# Minibinder design against an AbiEii/AbiGii family nucleotidyl transferase

The target is a nucleotidyl transferase of the AbiEii/AbiGii toxin family from unclassified Acidobacteriota.

Target sequence: MTALVAAARELIHFLEASGFKACLIGGLVVQRWGEPRLTRDVDATVLADYGTEARVIDAVLGRFAARRDDARDFALANRVLLVRATNGVDMDLSLGAFEFEREALDRATPYEFEPGVGLQTCSAEDLIVYKAIAARPRDVEDIKSVVIRQGRRLDIDRIRRWGRVFSELKEDPDLLRPFEDALRKYAQPGR

Starting binder: MELSEENREKVRELKDANENGDISSTMFFMALLSIVSKEMGGKSDLKDMRDLFRQVLEILEED

Folding the sequences together gives this model.
Amino acid sequence: MTALVAAARELIHFLEASGFKACLIGGLVVQRWGEPRLTRDVDATVLADYGTEARVIDAVLGRFAARRDDARDFALANRVLLVRATNGVDMDLSLGAFEFEREALDRATPYEFEPGVGLQTCSAEDLIVYKAIAARPRDVEDIKSVVIRQGRRLDIDRIRRWGRVFSELKEDPDLLRPFEDALRKYAQPGR
Amino acid sequence: MELSEENREKVRELKDANENGDISSTMFFMALLSIVSKEMGGKSDLKDMRDLFRQVLEILEED
Repeated sequence: MTALVAAARELIHFLEASGFKACLIGGLVVQRWGEPRLTRDVDATVLADYGTEARVIDAVLGRFAARRDDARDFALANRVLLVRATNGVDMDLSLGAFEFEREALDRATPYEFEPGVGLQTCSAEDLIVYKAIAARPRDVEDIKSVVIRQGRRLDIDRIRRWGRVFSELKEDPDLLRPFEDALRKYAQPGR
Repeated sequence: MELSEENREKVRELKDANENGDISSTMFFMALLSIVSKEMGGKSDLKDMRDLFRQVLEILEED
């Protein structure tokens, strides 16, 4: 079991045992849907409606070391909780309430990272949306690898719907360009 | 719609955390979205959200 997978298991298992709805997002999830890449951190989202944050924040900080002296106040203000797994791996936890995040959590399914290690991850479609928002060169490569692997099994309409919302919010009309280029090149019905 | 001074300071805090490598790029955007959503009281009028995000982007571009 890699240090990264061990940290992810520790986090997701704790959140579920505490009664919270959670899933992995970000770079570790590329292992499930695309071509694995070296990544150093665990990213996850947990459902936390506006005004209910303290319960999940206090539970997590009671179990895992904070990465900031002000981690509690930072999470209350910004809905991001920065902690470290027992084995030293950094973990970023988003307190999800926006419609996209709720849907990503509702659409999450387990993936067996190693024998007996099944952890909830976001869907391939939602991973692509998260990566399109981040838009770094490695995120563009991750989108490409997911499109190559999943092909026309992807719910393209969902990706485009949320891509349009985030394109408008960021005033970035090219937000989904990496996805659309990859779809055209690698997942056209070649016939 | 105007981003409150309280929330402008939260954006600056997030900018610093991102520049220091304390948070991932994905978490950075989701945190910014959370600030905008809180300013709007959880509503999702895209015009108002876009106006607030423009103000966020201006803060991020300060030298």

All structures and outcomes here are computed predictions, and none has been checked by experiment.

Mutant 1. E13I+M30V is predicted to diminish binding relative to the starting binder, which remains the template, the design on which edits are made. In binder helix 1, Glu13 forms a salt bridge with target Arg68 and a hydrogen bond with Asn78, while isoleucine keeps only the contact with Phe74. In helix 2, Met30 rests against target Glu101 and Tyr130, which the shorter valine hardly reaches. Either loss could account for the result.

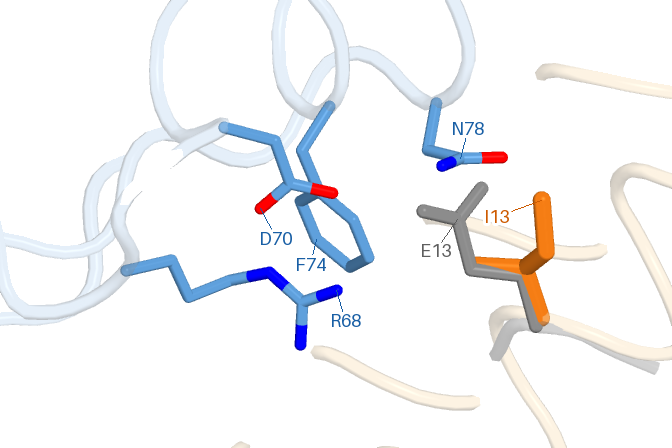
E13I beside target Arg68, Asp70, Phe74 and Asn78, with the old side chain in gray, the new one in orange and target residues in blue. Dashes in these pictures mark polar contacts in a single prediction; the description keeps to bonds found in a majority of the models.

Mutant 2. M49Y+R50Y, in helix 3, is expected to reduce affinity and is dropped. Tyrosine at binder position 49 meets target Phe98 and Leu169, as methionine does. At binder position 50, tyrosine keeps arginine's contact with target Glu168, adds a hydrogen bond to it and reaches Leu169. These contacts do not explain the decline, though removing a positive charge beside Glu168 may contribute.

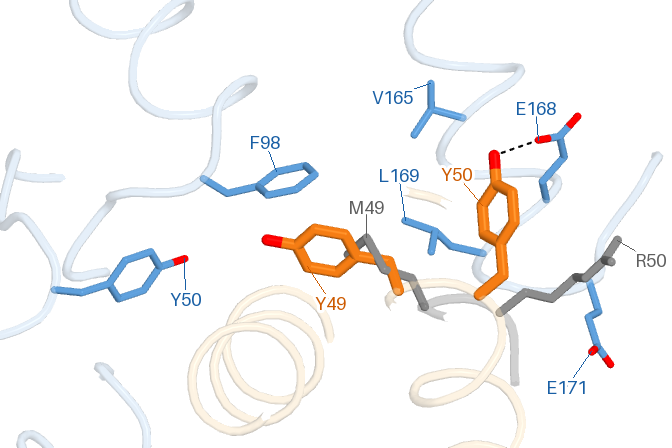
M49Y and R50Y with target Phe98, Glu168 and Leu169.

Mutant 3. M30H+S34Q is predicted to impair binding severely, so the template stands. Binder His30 retains methionine's neighbors and hydrogen-bonds to target Glu101. Where binder Ser34 simply touches target Arg79, glutamine bonds to Tyr50, Arg79 and Glu101. Binder Thr26, however, loses target Tyr130. The new hydrogen bonds may not repay the cost of stripping water from these polar groups.

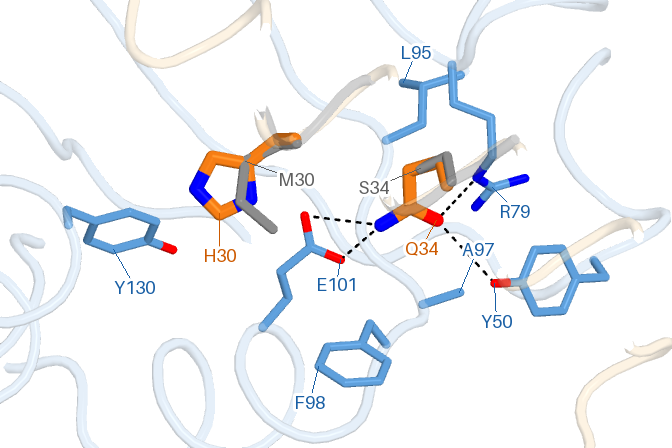
M30H and S34Q among target Tyr50, Arg79, Glu101 and Tyr130.

Mutant 4. Reduced affinity is expected from M27K+S34E, which is not kept. Binder Met27 nestles among target Ile25, Asp43, Val80, Asp92, Leu93 and Ser94. Lysine gains a salt bridge to Asp43 but gives up Ile25, Leu93 and Ser94. Binder Glu34 adds hydrogen bonds to target Tyr50 and the backbone of Ala97 and Phe98, yet lies near the negative Glu101. That repulsion may matter, as may the loss of backbone hydrogen bonds from binder Asp22 and Ser24 to target Arg67 and Asp92.

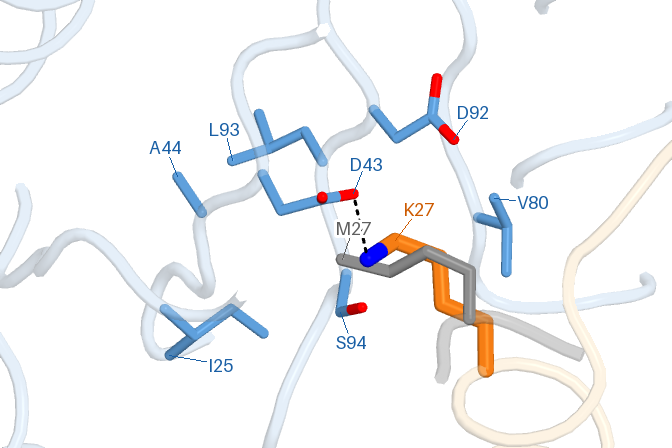
M27K with target Ile25, Asp43, Val80 and Asp92.

Mutant 5. L33V+K38M is predicted to boost binding and becomes the template. Binder Val33 preserves leucine's contact with target Phe98. Binder Met38 stays against target Tyr50, trading lysine's hydrogen bond to the Leu76 backbone for contact with Arg79. An uncharged chain plausibly sits more comfortably beside that arginine, but neither edit is tested alone.

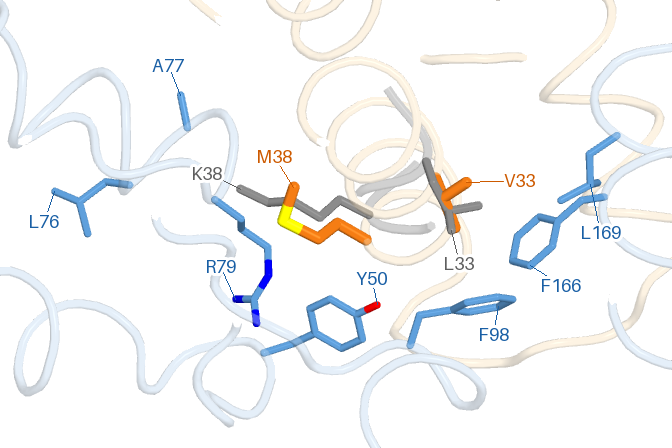
L33V and K38M with target Tyr50, Leu76, Arg79 and Phe98.

Mutant 6. Against the new template, L14Y+D22F is predicted to impair binding and is set aside. Binder Leu14 touches target Asn78, and tyrosine extends this to Ala77, bonding to its backbone. In the binder loop, Asp22 has a salt bridge to target Arg68 and a backbone hydrogen bond to Arg67, whereas phenylalanine only grazes Arg68. Losing this polar anchor may outweigh what the tyrosine adds.

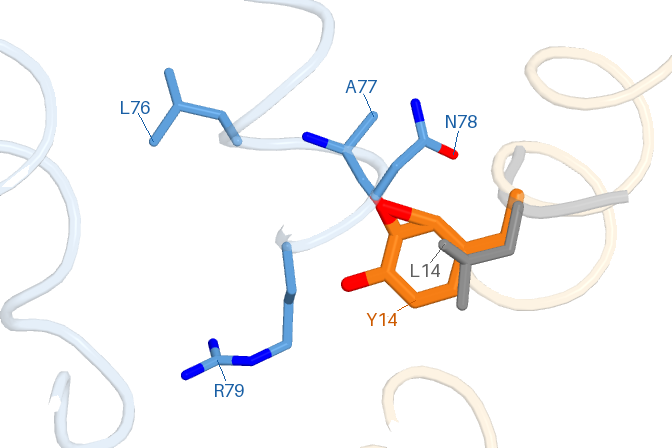
L14Y near target Ala77 and Asn78, with the old binder laid onto the new pose.

Mutant 7. K10D+E13V is expected to leave affinity about the same and is not adopted. Binder position 10 touches target Ala77 with either charge. Binder Val13 keeps target Phe74 and loses the hydrogen bond to Asn78, but also removes a negative charge near Asp70, so the effects may cancel. In this template Glu13 has no salt bridge with target Arg68 to lose.

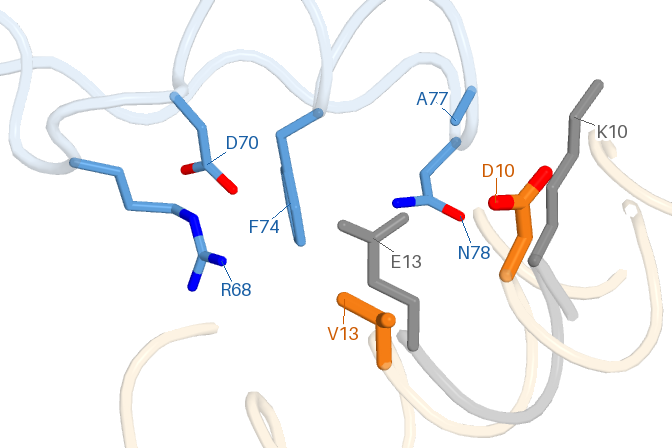
K10D and E13V with target Asp70, Phe74, Ala77 and Asn78.

Mutant 8. A31N+V33Y is predicted to diminish binding sharply and is discarded. In the template, binder Ala31 lightly brushes target Asn78 and Val80, and binder Val33 lies against target Phe98. The mutant cannot be placed reliably on the target, so its contacts are unknown. One possibility is that the larger, more polar side chains keep helix 2 from seating.

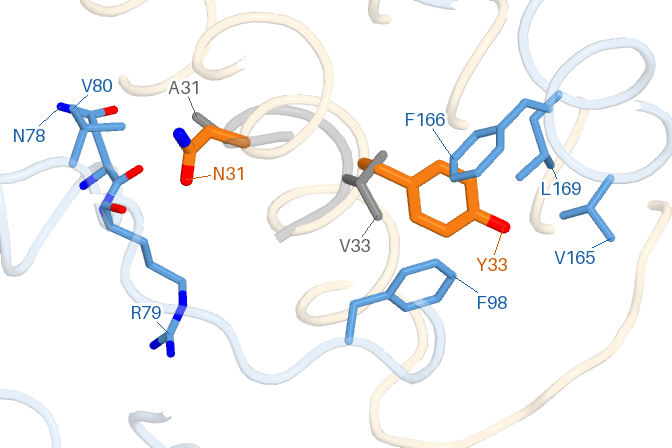
A31N and V33Y with target Asn78, Val80 and Phe98.

Mutant 9. L14D+F29I is expected to reduce affinity greatly, leaving the template unchanged. Binder Phe29 lies against target Ile133, Phe166 and Lys170; isoleucine keeps Ile133 and picks up Ala134 but loses the other two. Binder Asp14 still touches target Asn78, though it puts a charge where leucine offers a nonpolar surface. Both that charge and the missing aromatic ring are plausible causes.

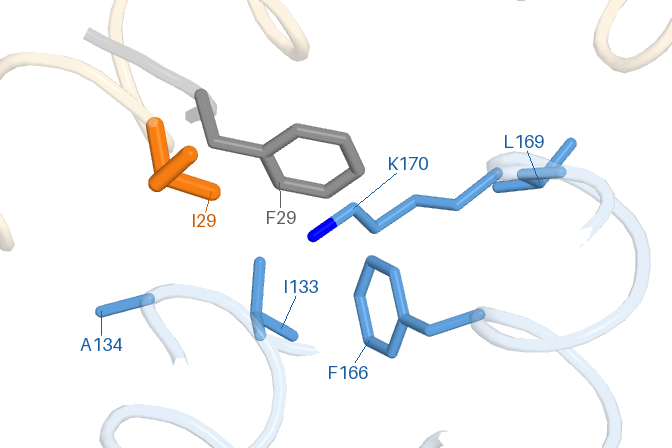
F29I with target Ile133, Ala134, Phe166 and Lys170.

Mutant 10. S37I+R50I is expected to enhance affinity, and both edits join the template. Binder Ile37 gives up serine's hydrogen bond to target Tyr50 but contacts both Tyr50 and Phe98, an aromatic pair suited to a nonpolar partner. Binder Ile50 stays against target Glu168 without the salt bridge that arginine makes. Binder Met30 also shifts from target Tyr130 to Phe166. Better hydrophobic packing may explain the gain, though the two edits cannot be separated.

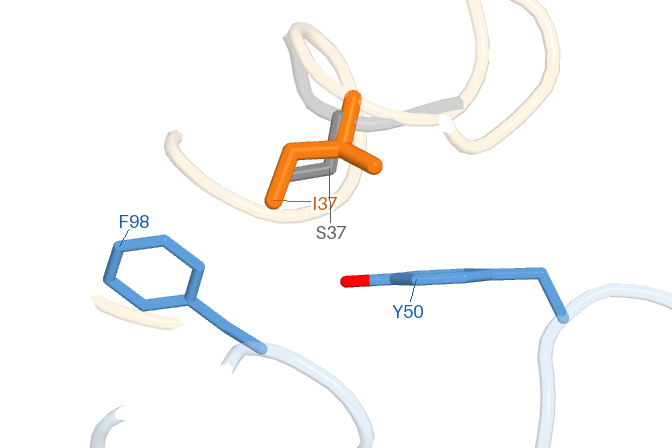
S37I with target Tyr50 and Phe98.

Mutant 11. V36A+L46M is predicted to diminish binding and is not carried forward. Binder Met46 settles against target Val165 and Leu169, which leucine only skims. Neither valine nor alanine at binder position 36 has a lasting target contact. The interface offers no clear explanation, but the smaller alanine might loosen the binder's own core.

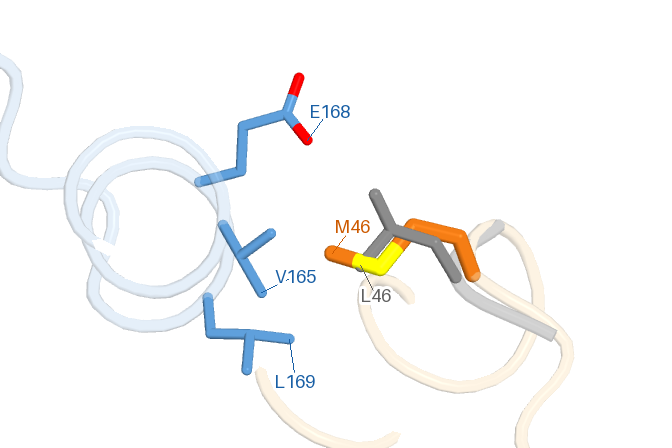
L46M with target Val165, Glu168 and Leu169.

Mutant 12. With A31L+M49Y, predicted binding is essentially unchanged, and the template stays. Binder Leu31 makes fuller contact with target Val80 than alanine does, while binder Tyr49 loses methionine's hold on target Phe98 and Leu169. The salt bridge from binder Asp22 to target Arg68 also disappears, and binder Ser24 gains a hydrogen bond to target Asp43. Gains and losses may balance.

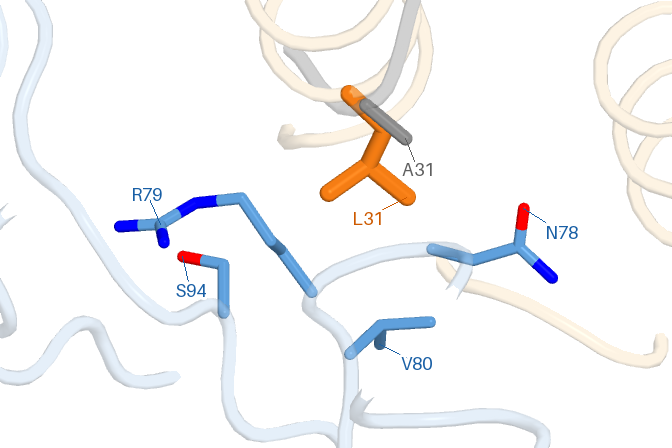
A31L with target Asn78, Arg79, Val80 and Ser94.

Mutant 13. M27A+M30F is expected to have little effect on affinity and is not retained. Binder Ala27 keeps only target Val80 from methionine's broad set of neighbors. Binder Phe30 keeps target Glu101 and Phe166 and adds Phe100, Tyr130 and Ile133. The ring's fit in this largely aromatic patch may offset the packing lost at position 27.

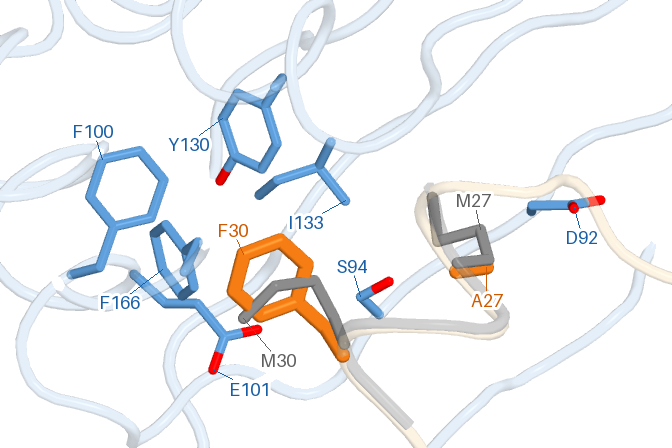
M27A and M30F with target Asp92, Ser94, Phe100, Tyr130 and Phe166.

Mutant 14. K10L+L14K is predicted to impair binding strongly and is rejected. Binder Leu10 has only a faint contact with target Ala77, against which lysine rests. Binder Lys14 keeps target Asn78 and bonds to the Ala77 backbone, but binder Glu13 loses both target Phe74 and its salt bridge to Arg68. Replacing Leu14 may disturb how helix 1 sits, which would also fit mutants 6 and 9.

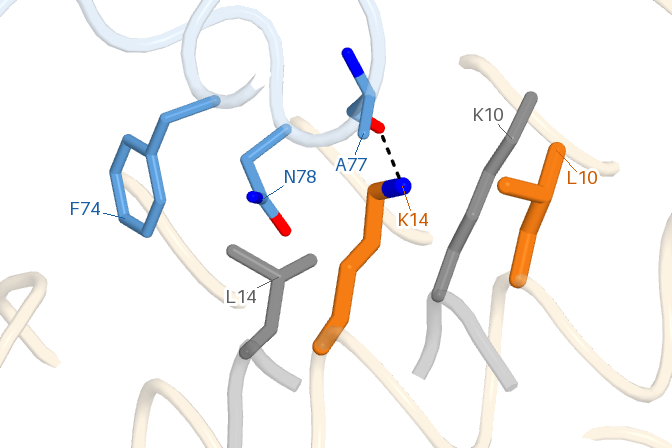
K10L and L14K with target Phe74, Ala77 and Asn78.

Mutant 15. M30L+I35M is expected to reduce affinity, so the template holds. Binder Leu30 keeps target Phe166 and exchanges Glu101 for Tyr130, while binder Met35 loses isoleucine's marginal contact with target Ala77 and Asn78. The cost may lie elsewhere: binder Glu13, Ser24 and Met27 lose their links to target Arg68, Asp92 and Ile25, respectively.

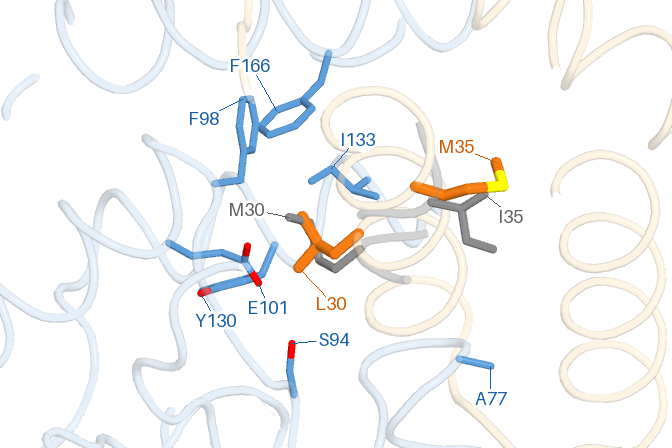
M30L and I35M with target Ala77, Glu101, Tyr130 and Phe166.

Mutant 16. F29Q+M49I is predicted to diminish binding greatly and is dropped. Binder Gln29 touches target Ile133 and hydrogen-bonds to Lys170, but lacks phenylalanine's contact with Phe166. Binder Ile49 keeps target Leu169 and loses Phe98. As in mutant 9, a large decline accompanies the loss of Phe29, suggesting that its ring matters, although both mutants carry a second edit.

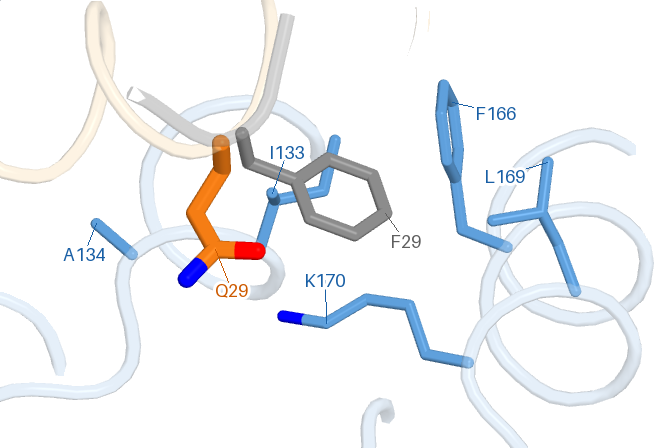
F29Q with target Ile133, Phe166 and Lys170.

The best design overall is mutant 10, which carries L33V+S37I+K38M+R50I. Together these edits are predicted to improve binding greatly over the starting binder, and the interface is modelled with confidence.

Final binder: MELSEENREKVRELKDANENGDISSTMFFMALVSIVIMEMGGKSDLKDMIDLFRQVLEILEED

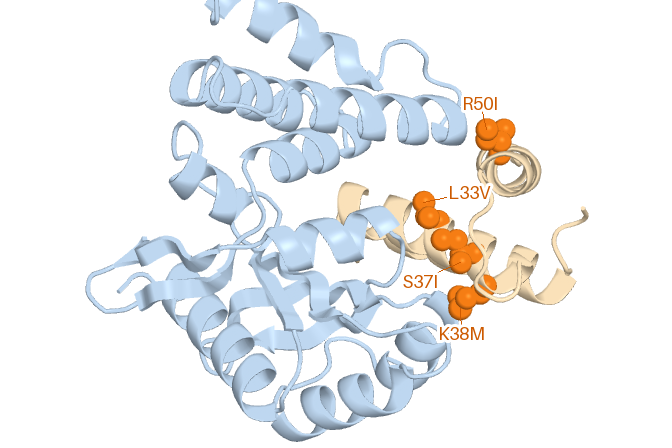
The final complex, with the target in pale blue, the binder in pale orange and the side chains changed by L33V+S37I+K38M+R50I as orange spheres.

The predictions favor a binder whose helix 2 presents a mostly nonpolar face, although paired edits make each single-position preference an inference. Binder position 29 appears to need an aromatic ring against target Ile133 and Phe166. Methionine suits position 27, on the target's strands, and position 30, with alanine and phenylalanine there as a comparable pair. Around target Tyr50, Arg79 and Phe98, the favored binder residues are aliphatic or similarly nonpolar: Val33, Ile37 and Met38.

On either side of that helix, the predictions favor keeping binder Leu14 against target Asn78, and binder Asp22 by target Arg68; Glu13 seems more replaceable. In helix 3, binder Met49 and Phe53 cover target Leu169, and Ile50 serves without a salt bridge. Changes to avoid are charged residues at binder positions 14 and 27, removal of the ring at 29, larger polar residues at 31 and 33 together or at 34, and valine, leucine or histidine at 30. Extra hydrogen bonds repeatedly appear in mutants with weaker predicted binding, so they seem a poor substitute for close nonpolar packing on this target.